# Reshaping an antibody against ArsR

A glutamine, flanked by a glycine and an arginine, sits in a loop of the bacterial regulatory protein ArsR. This loop and the nearby helices and strands form the site for an antibody Fv. All structures and binding effects here are computed, not measured in a laboratory.

Target sequence: MSPRRSSPKPQAKAKIFAALGDETRLSLLVRLSDGQRQSIAQLTEGSKLTRQAVTKHLRILERVRIVHSTRAGRESLFEFNPKPLDELKRYLDLVSERWDQTLSRLKSFVEINEE

Starting antibody: VH: QVQLVQSGAEVKKPGSSVKVSCKASGGSILFMTLHWVRQAPGQGLEYLGYIIAITDETNYNEKFKGRVTITADKSTSTAYMELSSLRSEDTAVYYCARGDGSKRTGAFAYWGQGTMVTVSS VL: DVVMTQSPLSLPVTLGQPASISCRSSQSLQLSEEDTLLYWFQQRPGQSPRRLIYKASNRDSGVPDRFSGSGSGTDFTLKISRVEAEDVGVYYCMQSLRYPATFGQGTKLEIK

In silico complex, binder last:
């Protein structure tokens, strides 16, 4: 049994993608992206979902740190945290750059063989 | 800056429908909540509803539920508000509005220029 | 729905003098101590609304510093320290704590 290590960046990014792969979570994230902190009650009021369903989705987003929660009295207030998405964007830029290099090498290989 | 540009004025008969467009220029509506608000002549502002363009999720003010339909065309960055079974009381300027996602300042930061809809016999 | 009540509804002001507009809500607009979901808009004649103040007291970019917002709970104020000719128009408060968003009746500011 391997000891737990700090999360590898590719595995952490896969969990972010999985959390974003749901229409309900995308809608909640867009509502929070205006920068207004919102309670579960507010997010439920502007949604066709139950309070329980909204809570479940927010906890999934919180697990990957795309949202933060803060306690204010009896309410939990949720807000958008762009940092994991900024990191993901940098990762996607890196992957895209290496893919361009791979395609360039494939193109050269194909053009040489046509002689 | 993203600008919201709306379709031109319309004159409609009672009982018909109107469809007002709101196009984002200089950006995309994809990751925005777009709101619709109206203002009858000499009156205040009244909220109609919103759409989240990426998922097509809508929420309508209960006053207008059943008569209002809000849609989006993501490829053209255009949202639409359709109001059916028009009455003279629906004569108003119709606005679209959105928040400022990058500055975290909340809703209604940017407004379209408005579309006058006149309902007359 | 949250009822928003403005006073006065008509506000004639001498050029260069201060103006003050009151807005009262039927319930508290505090989401938290830091988040007050009250907004102010200006509508110049023939134009669409323009947001001036977000979260009760924060000026939007490009809004002159003669505009200020204050208040908490149910009582809010928009102040203009020195009214200029370009300030003529109708001013609205709005709440976004409860769906649907609701607006005050408007305060028409005029130069007398």
């Amino acid at each position: 049994m391997s000891p737990r290590r700090s999360s590898p960046k590719p595995q952490a990014k896969a969990k972010i993608f999985a959390a974003l792969g749901d229409e309900t979570r995308l809608s909640l994230l867009v509502r929070l992206s205006d920068g207004q902190r919102q309670s579960i009650a507010q997010l439920t009021e502007g949604s066709k979902l139950t309070r329980q369903a909204v809570t479940k989705h927010l906890r999934i987003l919180e697990r990957v740190r795309i949202v933060h929660s803060t306690r204010a009295g009896r309410e939990s207030l949720f807000e958008f945290n762009p940092k994991p998405l900024d990191e993901l964007k940098r990762y996607l830029d890196l992957v895209s750059e290496r893919w361009d290099q791979t395609l360039s090498r494939l193109k050269s290989f194909v053009e040489i063989n046509e002689e | 800056q993203v600008q919201l540009v709306q379709s031109g004025a319309e004159v409609k008969k009672p009982g018909s429908s109107v469809k007002v467009s709101c196009k984002a220029s200089g950006g995309s509506i994809l990751f925005m909540t777009l709101h619709w608000v109206r203002q009858a002549p000499g009156q205040g502002l009244e909220y109609l509803g919103y759409i989240i363009a990426i998922t097509d999720e809508t929420n309508y003010n209960e006053k207008f539920k059943g008569r209002v339909t809000i849609t989006a065309d993501k490829s053209t960055s255009t949202a639409y508000m359709e109001l059916s079974s028009l009455r003279s009381e629906d004569t108003a300027v119709y606005y679209c509005a959105r928040g400022d996602g990058s500055k975290r300042t909340g809703a209604f930061a940017y407004w379209g220029q408005g579309t006058m809809v006149t309902v007359s016999s | 729905d949250v009822v928003m009540t403005q006073s006065p509804l008509s506000l004639p002001v001498t050029l260069g003098q201060p103006a003050s507009i009151s807005c009262r809500s039927s319930q508290s607009l505090q989401l938290s101590e830091e988040d007050t979901l009250l907004y102010w808009f200006q509508q110049r004649p023939g134009q669409s609304p323009r947001r001036l103040i977000y979260k009760a007291s924060n000026r939007d970019s490009g809004v002159p510093d003669r505009f200020s917002g204050s208040g908490s709970g149910t009582d809010f104020t928009l102040k203009i320290s020195r009214v200029e000719a370009e300030d003529v128009g109708v001013y609205y408060c709005m709440q976004s704590l409860r769906y649907p968003a609701t607006f005050g009746q408007g305060t028409k500011l005029e130069i007398k």

Antibody residues are marked heavy or light and numbered sequentially along each chain; unmarked residues belong to ArsR. Each mutant is compared with the parent, the best design so far.

## Heavy Tyr50Val, Glu57Arg, Asp100Gly; light Arg98Asn

I only have budget for improvements. Does this mutant qualify?

Prediction: It doesn't; binding falls sharply. In the parent, heavy Glu57 hydrogen-bonds to Ser27 and light Arg98 forms a salt bridge with Glu45, while heavy Tyr50 and heavy Asp100 only graze ArsR. The mutant cannot be placed reliably, so the cause is uncertain.

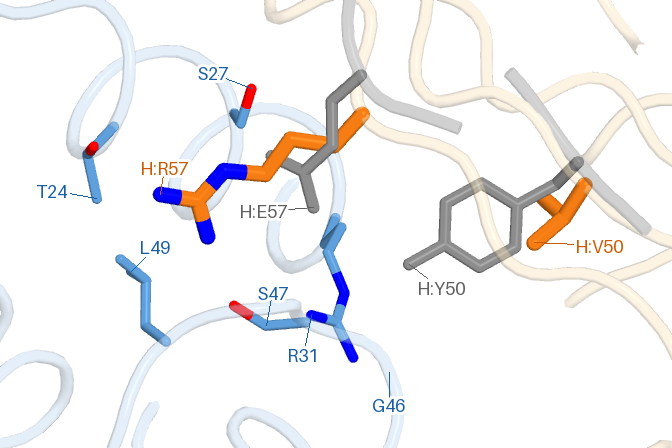
Heavy Glu57Arg and Tyr50Val are overlaid on the parent's pose near Ser27 and Arg31, with old side chains gray, new ones orange and target residues blue. Here and below, any dashes link polar atoms that lie close in one sampled model; the discussion ignores those that don't recur across predictions.

## Heavy Glu57Thr; light Ser32Ile

Does this pair weaken or strengthen binding?

Prediction: It weakens binding. Heavy Thr57 still hydrogen-bonds to Ser27, but light Ile32 trades serine's hydrogen bond to Arg37 for packing against Ala72 and Leu77. The light Leu97 backbone also loses its bond to Gln42. The added packing may not repay these polar losses.

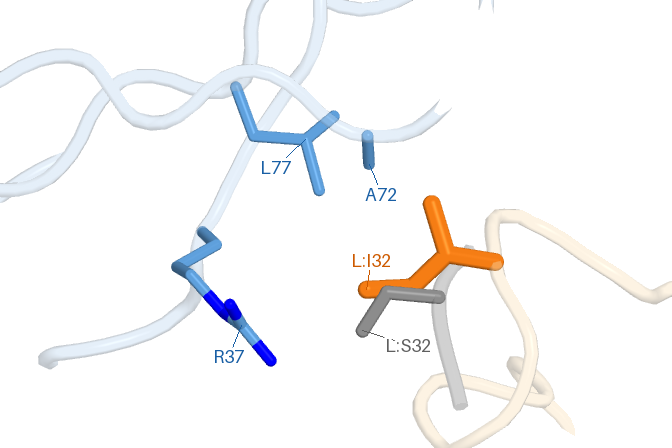
Light Ser32Ile is shown with Arg37, Ala72 and Leu77.

## Heavy Glu57Asp; light Leu37Val

Could you tell me how binding shifts, if at all, with these replacements?

Prediction: It shifts upward, and this mutant becomes the parent. The shorter heavy Asp57 keeps the hydrogen bond to Ser27 and also rests against it, while light Val37 gives up most of leucine's contact with Gln36. Aspartate may fit the helix better, but neither replacement is tested alone.

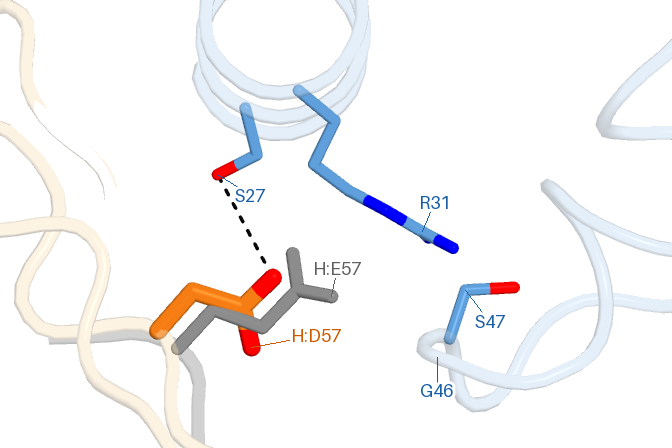
Heavy Glu57Asp is shown with Ser27 and Arg31.

## Heavy Thr55Glu, Gly99Ile; light Leu31Gln, Arg98Asn

Would you keep this mutant or drop it?

Prediction: Drop it; binding suffers badly. In the parent, heavy Thr55 bonds to Ser27 and touches Glu23 and Leu26, while light Leu31 lies against Gln42 and Leu77. A glutamate near Glu23 could be repelled, but without a trustworthy model of the complex, that remains a guess.

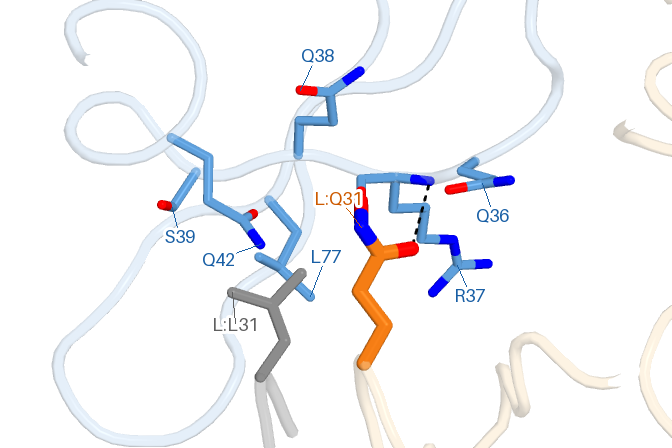
Light Leu31Gln is shown with Gln42 and Leu77.

## Light Val37Tyr

On a budget reserved for better binders, does light Val37Tyr qualify?

Prediction: It qualifies; binding goes up, and tyrosine is carried forward. At this CDR-L1 position, valine only brushes Gln36 and Gln42. Tyrosine packs against both and hydrogen-bonds to the Arg37 backbone, suggesting that a large ring with a polar tip suits this loop.

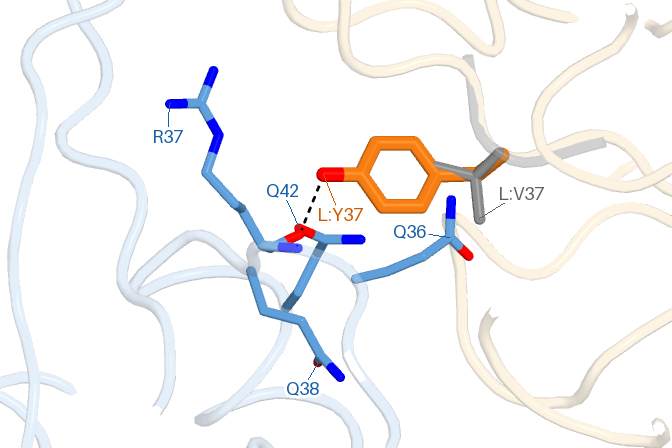
Light Val37Tyr is shown with Gln36, Arg37 and Gln42.

## Heavy Ile52Leu; light Tyr99Gly

Is binding stronger or weaker with this pair?

Prediction: Much weaker. In the parent, heavy Ile52 nestles against Ser27, Val30 and Arg31, and light Tyr99 covers Glu45 and Gly46. Altered branching or the missing ring could spoil that fit, but no dependable structure emerges to tell which.

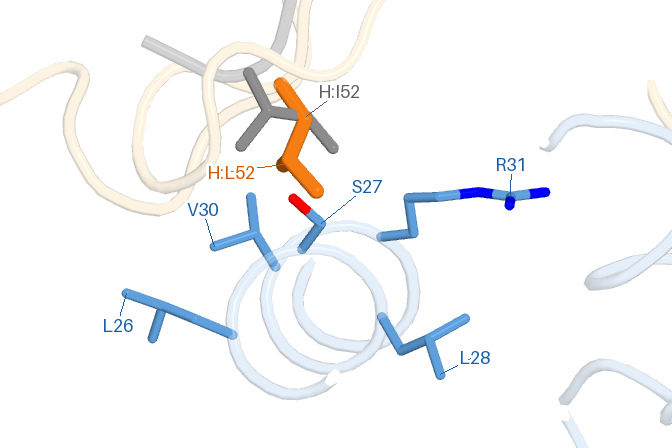
Heavy Ile52Leu is overlaid on the parent's pose near Ser27, Val30 and Arg31.

## Heavy Ile52Pro, Ile54Leu, Gly99Pro; light Tyr37Val

How does binding shift, if at all, in this mutant?

Prediction: It shifts far downward. Heavy Pro52 retains Val30 but loses Ser27 and Arg31, and light Val37 forfeits tyrosine's hold on the loop. New packing by heavy Leu54 on Leu26 and Val30, and by heavy Pro99 on Asp34, apparently cannot compensate.

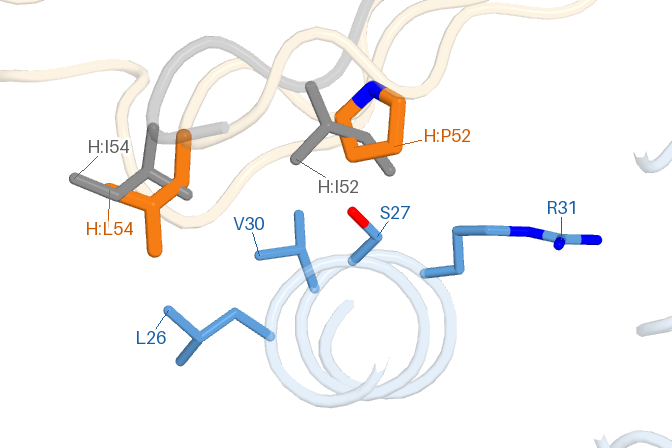
Heavy Ile52Pro and Ile54Leu are shown with Leu26, Ser27, Val30 and Arg31.

## Heavy Thr33Leu, Ser102Glu, Ala107Pro; light Leu97Lys

Would you keep these replacements or drop them?

Prediction: Keep them; binding improves, making this the parent. Heavy Pro107 in CDR-H3 meets Gln36, where alanine has no lasting contact. Light Lys97 bonds to Gln42 through its backbone, replacing leucine's packing. Heavy Leu33 only skims ArsR, and heavy Glu102 makes no stable contact. The gain may arise around the glutamines, but no single replacement can take credit.

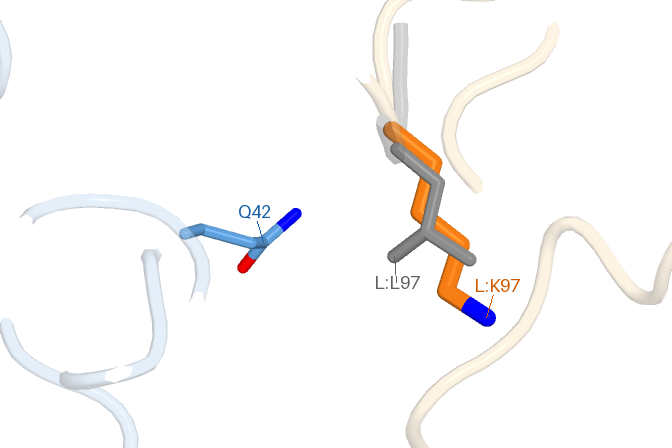
Light Leu97Lys is shown with Gln42.

## Heavy Leu33Thr, Gly99Arg

I can only pay for tighter binding. Does this pair qualify?

Prediction: It doesn't; binding is about flat, and the parent stays. Heavy Arg99 adds a hydrogen bond to Ser33 and packing on Ser33 and Asp34, while heavy Thr33 grazes Val30 and Arg31 as leucine does. The contacts don't explain the lack of gain.

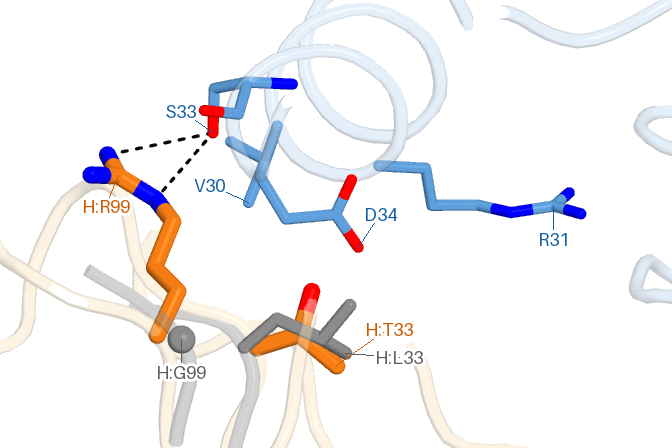
Heavy Gly99Arg and Leu33Thr are shown with Val30, Arg31, Ser33 and Asp34.

## Heavy Gly101Pro

Does heavy Gly101Pro weaken or strengthen binding?

Prediction: Neither; it's steady, so glycine stays. Only a faint touch on Ser33 disappears, which probably matters little.

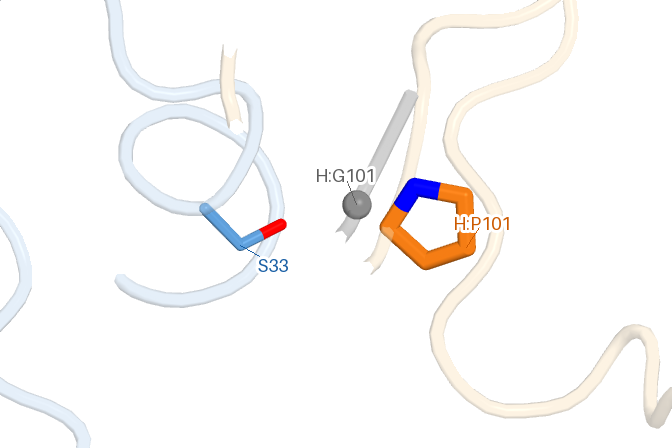
Heavy Gly101Pro is shown with Ser33.

## Light Tyr37Met, Lys97His

Can you say how binding moves with this pair?

Prediction: It moves downward. Light His97 preserves the backbone bond to Gln42. Light Met37 still touches Gln36 but loses tyrosine's packing on Gln42 and its hydrogen bonds to Gln42 and the Arg37 backbone, making it the likelier cause.

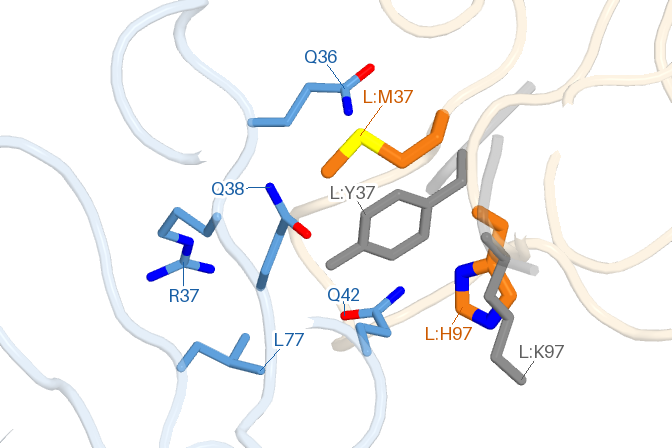
Light Tyr37Met and Lys97His are shown with Gln36, Arg37 and Gln42.

## Heavy Gly99Asn; light Ser32Asp, Tyr37Pro, Arg98His

Is this a mutant to keep or to drop?

Prediction: Drop it; binding suffers. Heavy Asn99 gains a hydrogen bond to Asp34, and light Asp32 a salt bridge with Arg37. However, light Pro37 reaches only Gln36, and light His98 swaps the Glu45 salt bridge for a hydrogen bond. Losing tyrosine plausibly outweighs the additions.

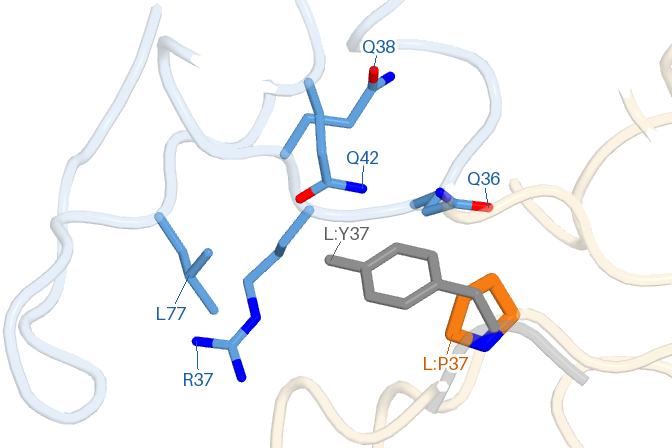
Light Tyr37Pro is shown with Gln36, Arg37 and Gln42.

## Light Ala101Pro

If I fund only improvements, does light Ala101Pro qualify?

Prediction: It doesn't; binding is essentially flat, and alanine remains. Neither residue has a lasting contact with ArsR from this CDR-L3 position, which may explain the tolerance.

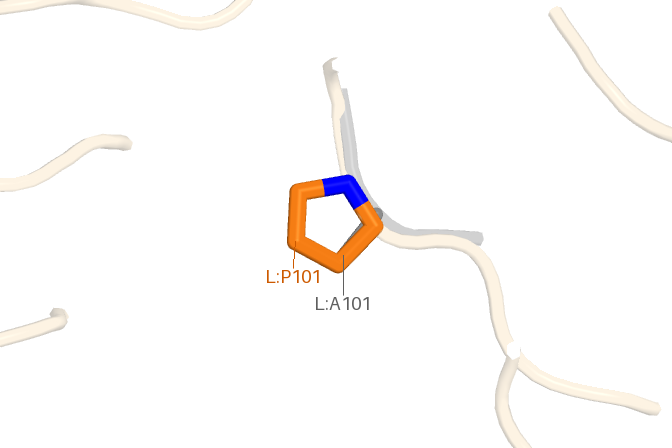
Light Ala101Pro is shown with no target residue close enough to draw.

## Heavy Pro107Leu

Does heavy Pro107Leu strengthen binding or weaken it?

Prediction: Neither; it holds steady, and proline stays. Leucine loses the packing on Gln36 and only brushes Asp34. Light Lys55 now leans on Gln36, and heavy Leu33 on Val30 and Arg31, perhaps compensating.

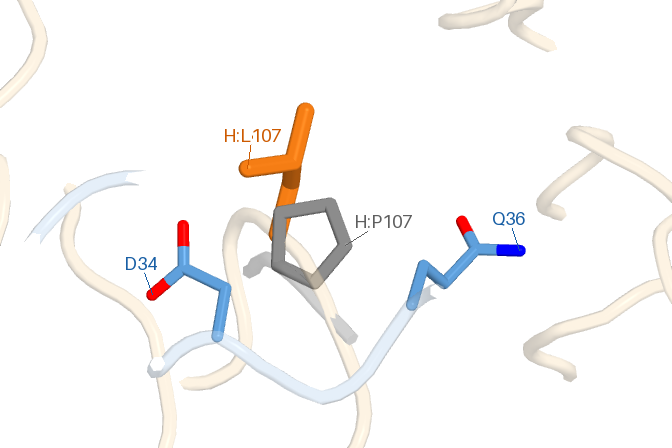
Heavy Pro107Leu is shown with Asp34 and Gln36.

## Light Arg98Asn

How does binding shift, if at all, with light Arg98Asn alone?

Prediction: It hardly shifts, and the parent stands. A hydrogen bond to Glu45 seems an adequate substitute for the salt bridge. The earlier steep losses involving this replacement therefore probably owe more to its companions, although those parents differ.

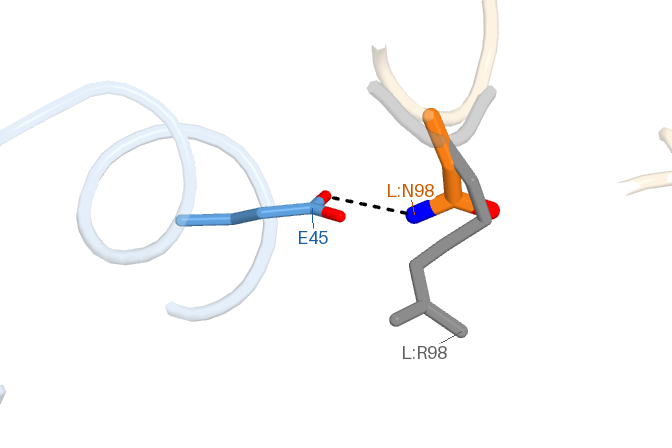
Light Arg98Asn is shown with Glu45.

## Heavy Asp57Glu; light Tyr37Leu

Would you keep this pair or drop it?

Prediction: Drop it; binding declines. Heavy Glu57 keeps the bond to Ser27 and adds a salt bridge with Arg31, but light Leu37 packs only against Gln36 and has no hydroxyl for hydrogen bonding. The missing tyrosine is again a likely cause.

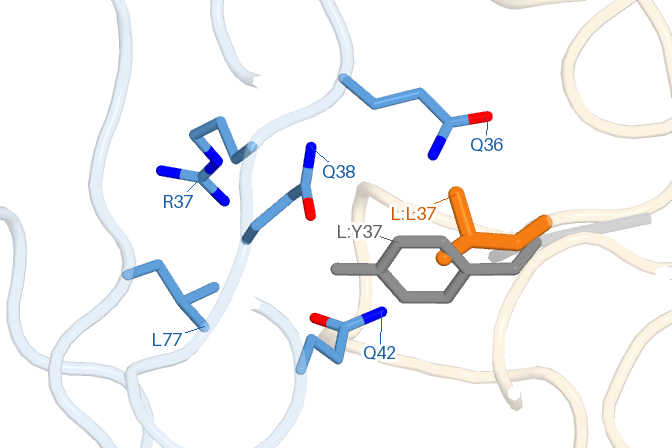
Light Tyr37Leu is shown with Gln36, Arg37 and Gln42.

## What does ArsR want from a binder?

The best design combines heavy Thr33Leu, Glu57Asp, Ser102Glu and Ala107Pro with light Leu37Tyr and Leu97Lys. It is predicted to bind far better than the starting antibody.

Final sequence: VH: QVQLVQSGAEVKKPGSSVKVSCKASGGSILFMLLHWVRQAPGQGLEYLGYIIAITDDTNYNEKFKGRVTITADKSTSTAYMELSSLRSEDTAVYYCARGDGEKRTGPFAYWGQGTMVTVSS VL: DVVMTQSPLSLPVTLGQPASISCRSSQSLQLSEEDTYLYWFQQRPGQSPRRLIYKASNRDSGVPDRFSGSGSGTDFTLKISRVEAEDVGVYYCMQSKRYPATFGQGTKLEIK

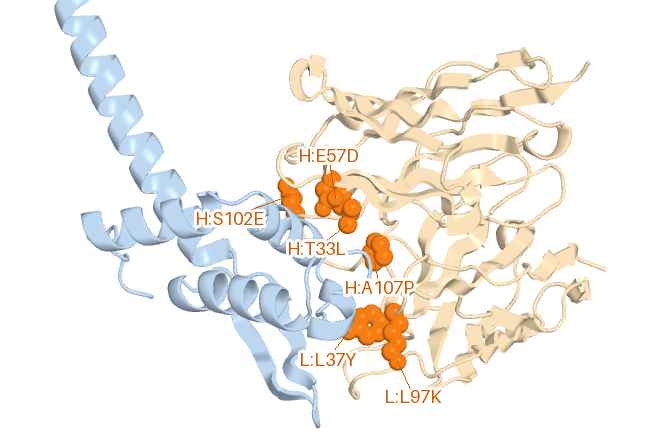
The final complex shows ArsR in pale blue and the antibody in pale orange, with replaced side chains as orange spheres.

The predictions most clearly favor tyrosine at light 37, packing against Gln36 and Gln42 and hydrogen-bonding to Gln42 and the Arg37 backbone. Around it, light Tyr39 and light Ser96 bond to Gln36, acidic light Glu34 and light Asp35 pair with Arg37, and the CDR-H3 backbone meets that of Asp34.

Along the helix, they favor a branched hydrophobic residue, heavy Ile52, beside short polar partners for Ser27, heavy Thr55 and heavy Asp57. At Glu45, light Tyr99 supplies aromatic packing, while light 98 accepts arginine or asparagine. Heavy 101, heavy 107 and light 101 also tolerate the replacements tried.

The predictions argue against giving up light Tyr37, even for new salt bridges elsewhere. They also suggest caution at heavy Ile52, heavy Thr55, light Leu31 and light Tyr99, though that evidence comes only from combined replacements.